# Fitting a minibinder to a FeoA-like domain-containing protein

The surface this minibinder covers is largely helical, with exposed phenylalanines and other hydrophobic side chains lying alongside charged residues. It belongs to a bacterial ferrous iron transporter FeoA-like domain-containing protein. All structures and binding outcomes here are computed predictions, not measurements.

Target sequence: MEQERIDEALELIWLLEEEGRTEFNRFKLNSDDVNFDELVNEMKNQGLLILKDEKVKLTEKGRTLAMGLIRRHRLAEQLFTEVFELTENAVDADACKMEHILDEELTESVCTFLGHPPKCPHGKPIPRGECCKKYKIEIDPLVVRLTDFEVGLKGRIVFIVSAETSRLNRLSSMGITAGSVIKLLQKKPSFVIQVEETAIAIDPDIAKEIYVKKAAG

Starting binder, 64 residues: QKFDFSYLDQEELQRLMYVARFFYRKMGIEEEKVRKLAKFFLRNVFNGLTEEQAEELVDRYLFQ

Predicted starting complex, target first:
């Protein structure tokens, strides 16, 4: 049996559990698998799900696998939405493709690059991974939002995530673009950054869109 | 080399290449895997790129 069929079912059951709607008939109706009965029997044989009281429930093994799939999908959604600014329809389709490309190593890299986001673009929680626990305890994230950057430090803008092209153009005209070196001068009463010789006040909503890493010196 | 990419959004291209370089340089992802991922990003971000065009973009811009 193709693993992709099982993966899709694991994800579907996870989503249904998040909504509190784990009736077996709902699982069946929402599945588009070519042979649902065969799929369910195989998943039972592999110890991934159980059927009890007309509900479907993931086993510990099934939950672990489903969690990994959901984590990869939601991290991919965040990457495509926030970094590459793809449309909502493209984001879902591309996240499904990327889900199968991401191994653990790549997933950790995406998560770290994004600053260990707690939620996807749709507001749903991103299951935490090993990198989210260990790296926050031992080291600072490499890339953080300007709002989380330390006052007095120089940073290099890694990227700016905005839904509005006009905002990106205005920031670029002020020298605020990817690759620019800035110094965070203050956060209160407003964010002020230094770009070369110029101090520029940044609206908090804009500061949330600017991602920086520490610059040397 | 054989393709003209001046029509592509150059800021988006540079942002994409920066992400790929981060995986290589900071996370230690091996080059072959980074190149494959970069081509995947390119073809999903820039509609209509062929595999050959994506490969040329990576060859030309990834490690500029």

The binder meets the target mainly through its first and second helices. Each candidate is compared with the parent, the best design so far, and its mutations carry forward only if it becomes the new parent. Residues belong to the binder unless marked as the target's.

## Candidate 1

Q: What happens on changing Lys33 to Asn in the second helix?

A: The mutation is predicted to be harmful. Lys33 forms salt bridges with target Asp103 and Glu105 and rests against target Leu106. Short, neutral asparagine cannot pair charges, which may explain why the candidate has no reliable placement.

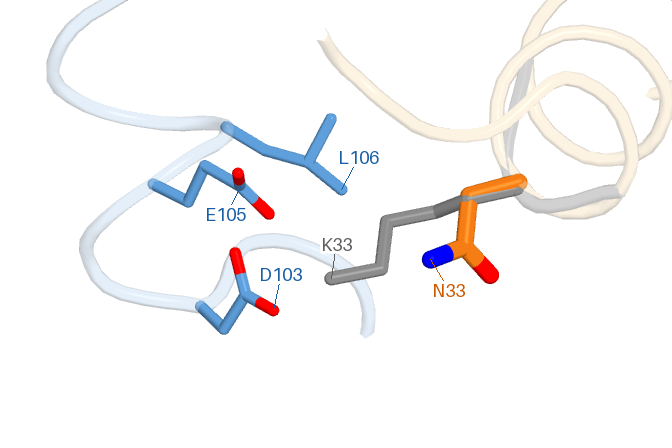
Lys33 to Asn, overlaid on the parent's pose, with the old side chain gray, the new one orange, and target Asp103, Glu105 and Leu106 blue. Each close-up shows one of several predicted models, with close polar atoms joined by dashes; the text counts only contacts that most of the models share.

## Candidate 2

Q: How does Phe22 to Gln, in the first helix, fare?

A: It is predicted to be harmful. Phe22 lies against target Phe113 and Leu142, hydrophobic neighbors that probably suit a ring better than a polar amide. With glutamine, the binder's position is uncertain.

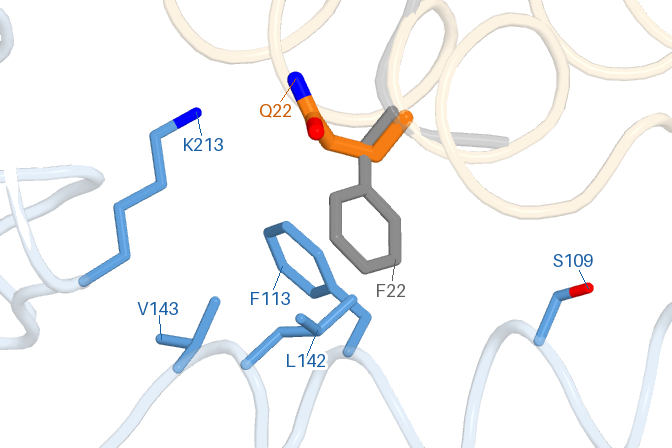
Phe22 to Gln, overlaid on the parent's pose, with target Phe113 and Leu142.

## Candidate 3

Q: What does Leu16 to Lys do in the first helix?

A: The predicted effect is harmful. Leu16 touches target Phe84, and no dependable binding arrangement emerges with lysine. Burying a charge beside that ring is a plausible cost.

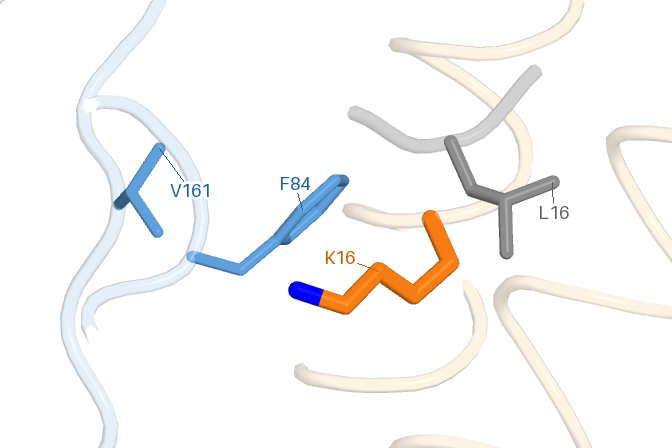
Leu16 to Lys, with target Phe84 and Val161.

## Candidate 4

Q: What if Phe22 to Trp accompanies Phe23 to Ala?

A: Together they are predicted to be harmful. In the parent, Phe22 meets target Phe113 and Leu142, while Phe23 covers target Ser109 and Val110. Tryptophan may crowd one site and alanine leave a gap at the other, but the modelled complex is too uncertain to tell.

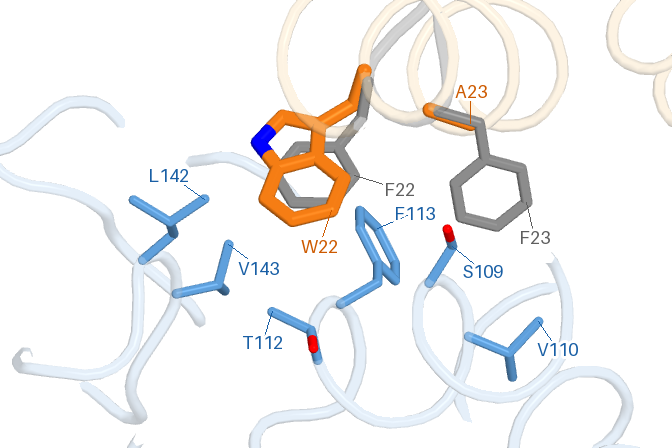
Phe22 to Trp and Phe23 to Ala, overlaid on the parent's pose, with target Ser109, Val110, Phe113 and Leu142.

## Candidate 5

Q: How do Phe23 to His and Met27 to Asn affect the design?

A: This pair is predicted to be harmful. Both original side chains extend from the first helix to target Ser109, with Phe23 also reaching target Val110 and Met27 target Thr112. The candidate finds no clear placement, perhaps because smaller, polar residues cover this stretch poorly.

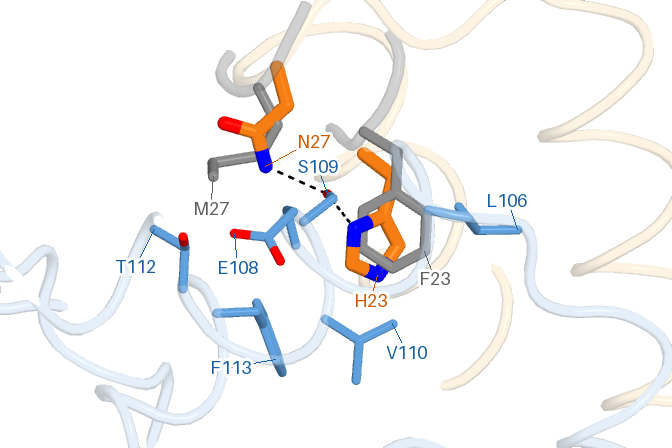
Phe23 to His and Met27 to Asn, with target Ser109, Val110 and Thr112.

## Candidate 6

Q: What follows from Phe22 to Met with Phe41 to Asp?

A: The prediction is that they are harmful. Methionine removes the ring beside target Phe113 and Leu142. Aspartate puts a charge where Phe41, in the second helix, nestles among target Leu79, Phe80, Phe84 and Met98. Either could explain the lack of a reliable complex.

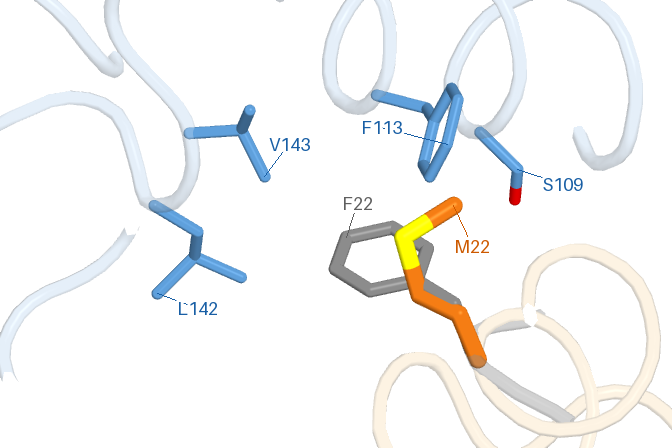
Phe22 to Met, overlaid on the parent's pose, with target Phe113 and Leu142.

## Candidate 7

Q: What about Phe23 to Tyr plus Lys26 to Ile?

A: The combination is predicted to be harmful. Isoleucine removes a first-helix positive charge near target Lys213, which should ease repulsion, while tyrosine adds a hydroxyl to the ring on target Ser109 and Val110. Either new side chain might fit poorly, and the binder's placement is unresolved.

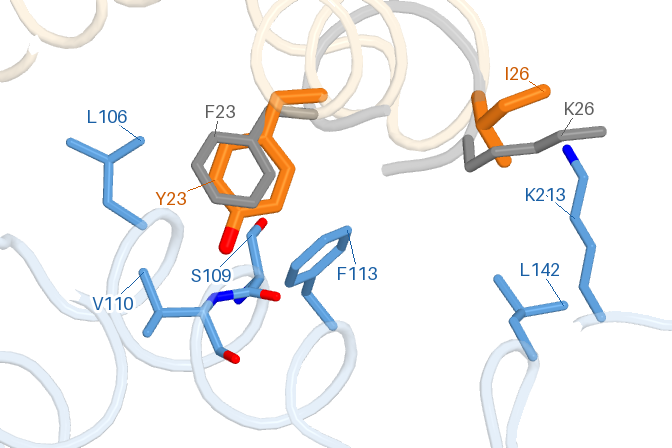
Phe23 to Tyr and Lys26 to Ile, overlaid on the parent's pose, with target Ser109, Val110 and Lys213.

## Candidate 8

Q: How does the binder respond to Ile29 to Val and Lys33 to Gln?

A: These mutations are predicted to be jointly harmful. Ile29, in a loop, leans on target Glu105 and Leu106, and Lys33 pairs with target Asp103 and Glu105. Shorter reach and lost charge may together explain why no convincing fit appears.

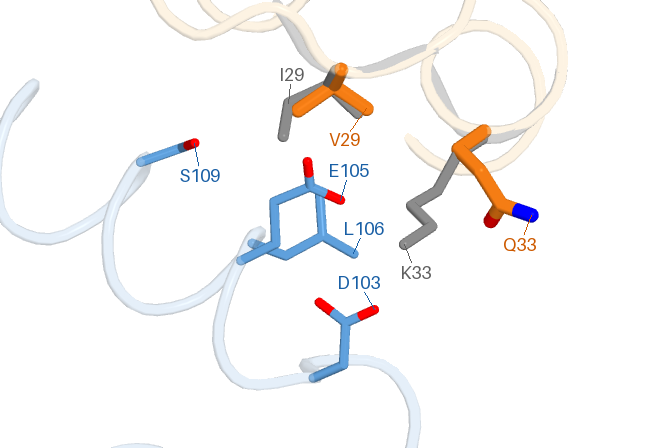
Ile29 to Val and Lys33 to Gln, overlaid on the parent's pose, with target Asp103, Glu105 and Leu106.

## Candidate 9

Q: What comes of Phe41 to Thr with Val45 to Lys?

A: A harmful effect is predicted. Phe41 sits among target Leu79, Phe80, Phe84 and Met98, and Val45, a turn further along, touches target Phe84 and Leu86. A small polar residue and a charged one probably suit this oily patch badly, although no trustworthy structure shows how.

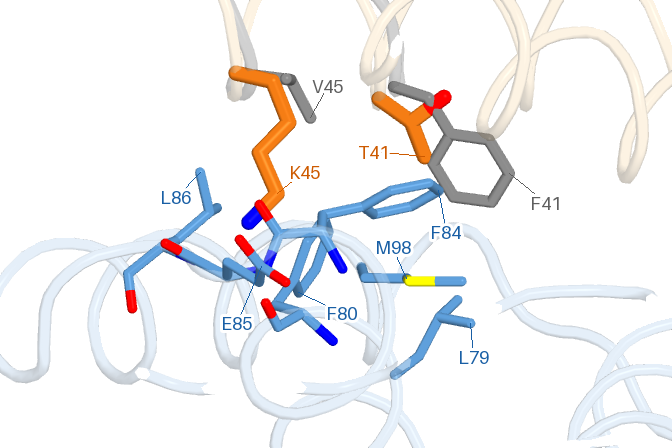
Phe41 to Thr and Val45 to Lys, overlaid on the parent's pose, with target Phe80, Phe84, Leu86 and Met98.

## Candidate 10

Q: What is the effect of Tyr18 to Trp in the first helix?

A: The swap is predicted to be harmful. Tyr18 rests on target Phe113 and Val158, whereas the candidate cannot be placed with confidence. Tryptophan is also aromatic, so its bulk or missing hydroxyl may be responsible.

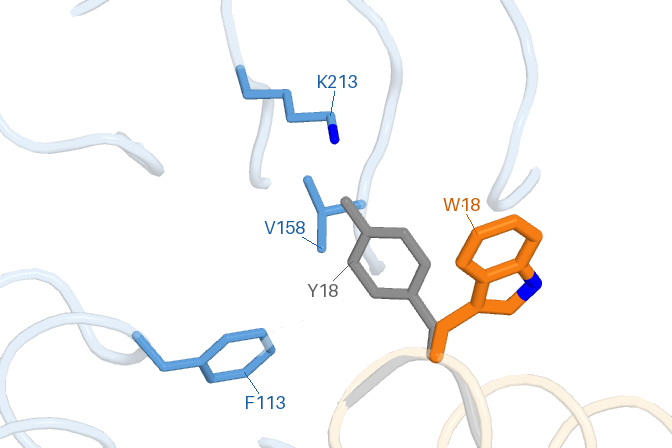
Tyr18 to Trp, overlaid on the parent's pose, with target Phe113, Val158 and Lys213.

## Candidate 11

Q: What if Lys26 to Asp is combined with Asn47 to Lys?

A: The pair is predicted to be very helpful, and this candidate becomes the parent. Asp26 only grazes target Lys213, but the clash of like charges there is gone. In a loop, Asn47 has no steady target partner, whereas Lys47 forms a salt bridge with target Asp94, despite lying near target Lys97. Better charge matching at either site could explain the gain.

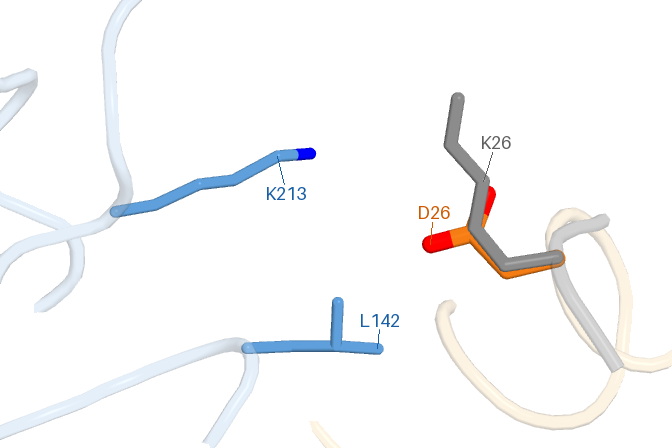
Lys26 to Asp, with target Leu142 and Lys213.

## Candidate 12

Q: How does Lys47 to Leu fare?

A: It is predicted to be very harmful. Leucine cannot keep the salt bridge to target Asp94, and the binder loses its well-defined placement even with Asp26 present. This suggests that the charge at position 47 matters.

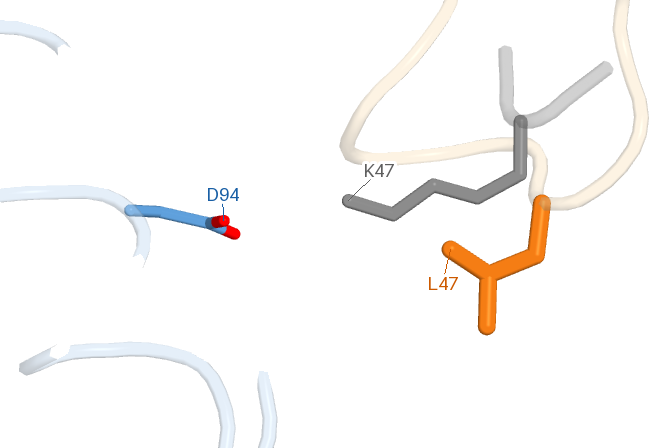
Lys47 to Leu, with target Asp94.

## Candidate 13

Q: What do Glu11 to Asp and Leu16 to Val do in the first helix?

A: They are predicted to be helpful, and both pass into the new parent. Position 11 brushes target Ser162 and Leu168 before and after, losing a faint touch on target Ile160. Val16 keeps the contact with target Phe84, and Val19 now reaches target Leu79. Shorter side chains may let the helix settle differently, though neither mutation can be credited alone.

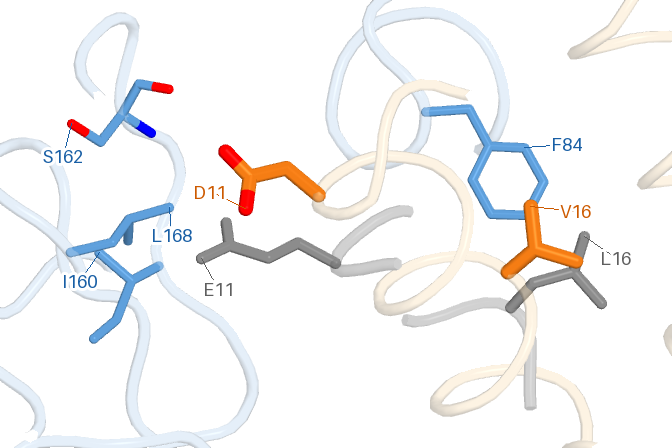
Glu11 to Asp and Leu16 to Val, with target Phe84, Ile160, Ser162 and Leu168.

## Candidate 14

Q: What happens with Phe40 to Val and Phe41 to Leu?

A: The result is predicted to be harmful. Val40 keeps target Met98 and Ile101 but loses target Lys97. Leu41 keeps target Phe80, Phe84 and Met98 but loses target Leu79. The first helix both gains and loses contacts, with Val19 also leaving target Leu79. The smaller side chains seem to fill this surface less well.

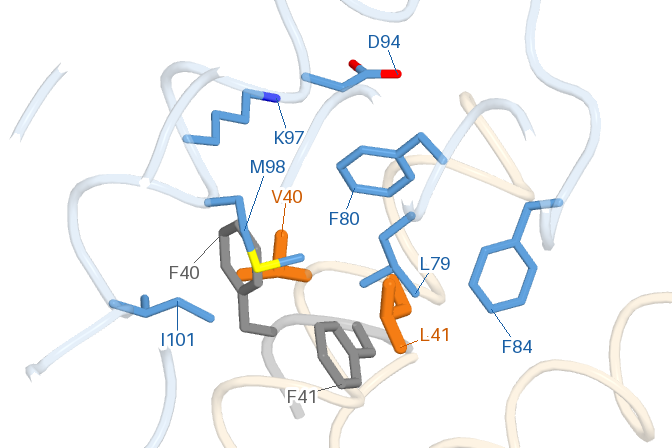
Phe40 to Val and Phe41 to Leu, with target Leu79, Phe80, Phe84, Lys97, Met98 and Ile101.

## Candidate 15

Q: What about Arg15 to Ile together with Tyr18 to Arg?

A: A very harmful effect is predicted. In the parent, Arg15 hydrogen-bonds to the backbone of target Val83 and lies along target Phe159 and Val161. Tyr18 touches target Phe113 and Val158 and hydrogen-bonds to target Lys213. Isoleucine's side chain cannot hydrogen-bond, and Arg18 may repel that lysine, so either could account for the uncertain placement.

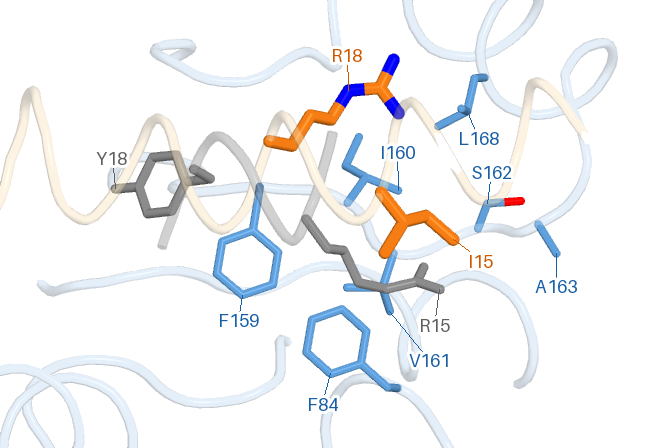
Arg15 to Ile and Tyr18 to Arg, with target Phe84, Phe159 and Val161.

## Candidate 16

Q: How does a binder with Met27 to His and Lys33 to Tyr compare with the parent?

A: These mutations are predicted to be very harmful. A rigid ring replaces the flexible methionine on target Ser109 and Thr112, and tyrosine cannot form salt bridges with target Asp103 and Glu105. No reliable complex results, and the lost charge is again a suspect.

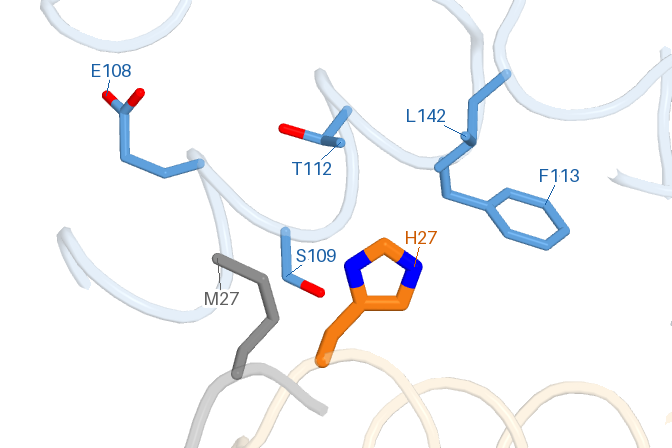
Met27 to His, with target Ser109 and Thr112.

## Candidate 17

Q: What follows from Leu37 to Tyr and Phe41 to His in the second helix?

A: Together they are predicted to be very harmful. Leu37 only skims target Ile101 and Leu106, while Phe41 occupies the hydrophobic patch around target Phe80 and Phe84. Tyrosine's bulk or histidine's polarity may be what leaves the binder without a clear fit.

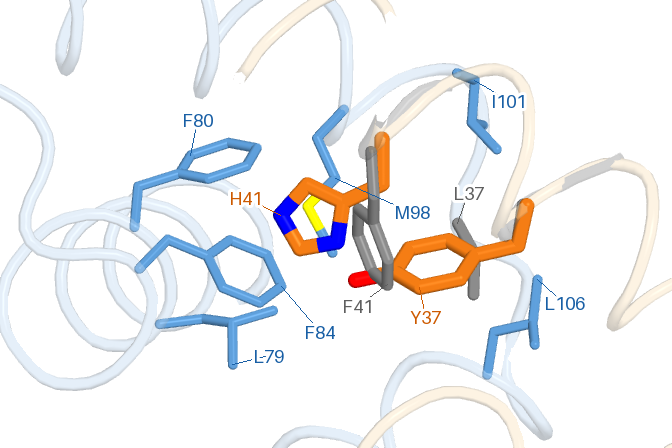
Leu37 to Tyr and Phe41 to His, overlaid on the parent's pose, with target Phe80, Phe84, Ile101 and Leu106.

## Candidate 18

Q: What does Asn44 to Ser do in the second helix?

A: The mutation is predicted to be helpful, and it is kept. Serine touches target Asp94, as asparagine does. Nearby, Phe40 gains contact with target Phe80 and Asp94, while Lys33 slips off target Leu106. The smaller residue may give Phe40 room to settle.

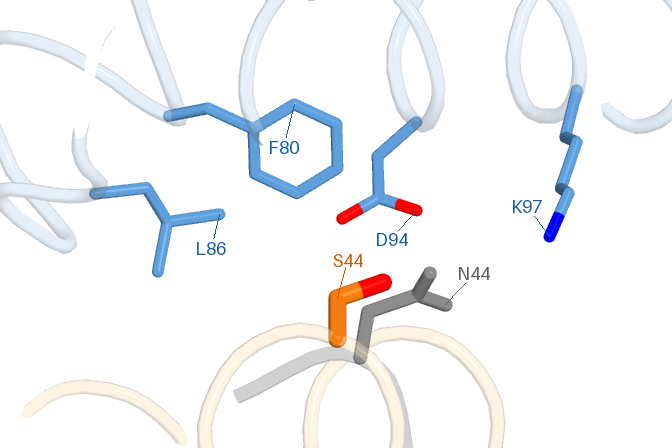
Asn44 to Ser, with target Phe80, Leu86, Asp94 and Lys97.

## What this target wants

Candidate 18 ranks highest, with a confidently modelled interface and predicted binding far better than the start's. It carries Glu11 to Asp, Leu16 to Val, Lys26 to Asp, Asn44 to Ser and Asn47 to Lys.

Final sequence: QKFDFSYLDQDELQRVMYVARFFYRDMGIEEEKVRKLAKFFLRSVFKGLTEEQAEELVDRYLFQ

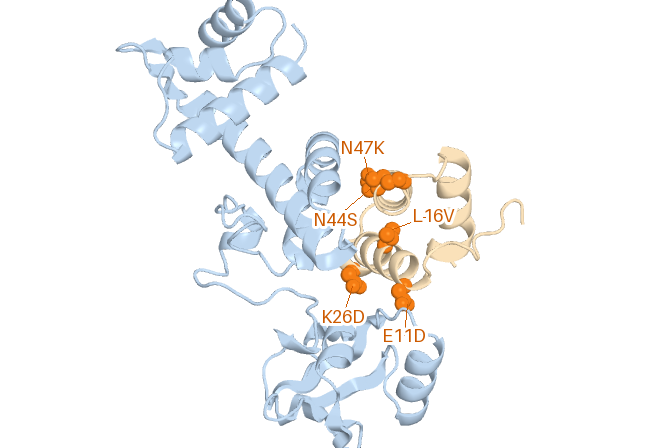
The final complex, with the target pale blue, the binder pale orange and side chains that differ from the start as orange spheres.

The predictions favor a hydrophobic center. Tyr18, Val19 and Phe22 gather around target Phe113, Phe23 and Met27 cover target Ser109, and Phe40 and Phe41 meet target Phe80 and Met98. Val16 and Val45 add compact nonpolar contacts with target Phe84. Around this center, they favor matched charges: Lys33 facing target Asp103 and Glu105, Lys47 facing target Asp94, and probably no positive charge at position 26. Arg15 supplies a hydrogen bond to the target's backbone, and serine is preferred to asparagine at position 44.

The same predictions argue against adding polar or charged residues to the center, resizing its aromatic side chains, or neutralizing either salt-bridging lysine. The evidence is most direct at positions 16, 18, 22, 33, 44 and 47, where mutations are tried alone.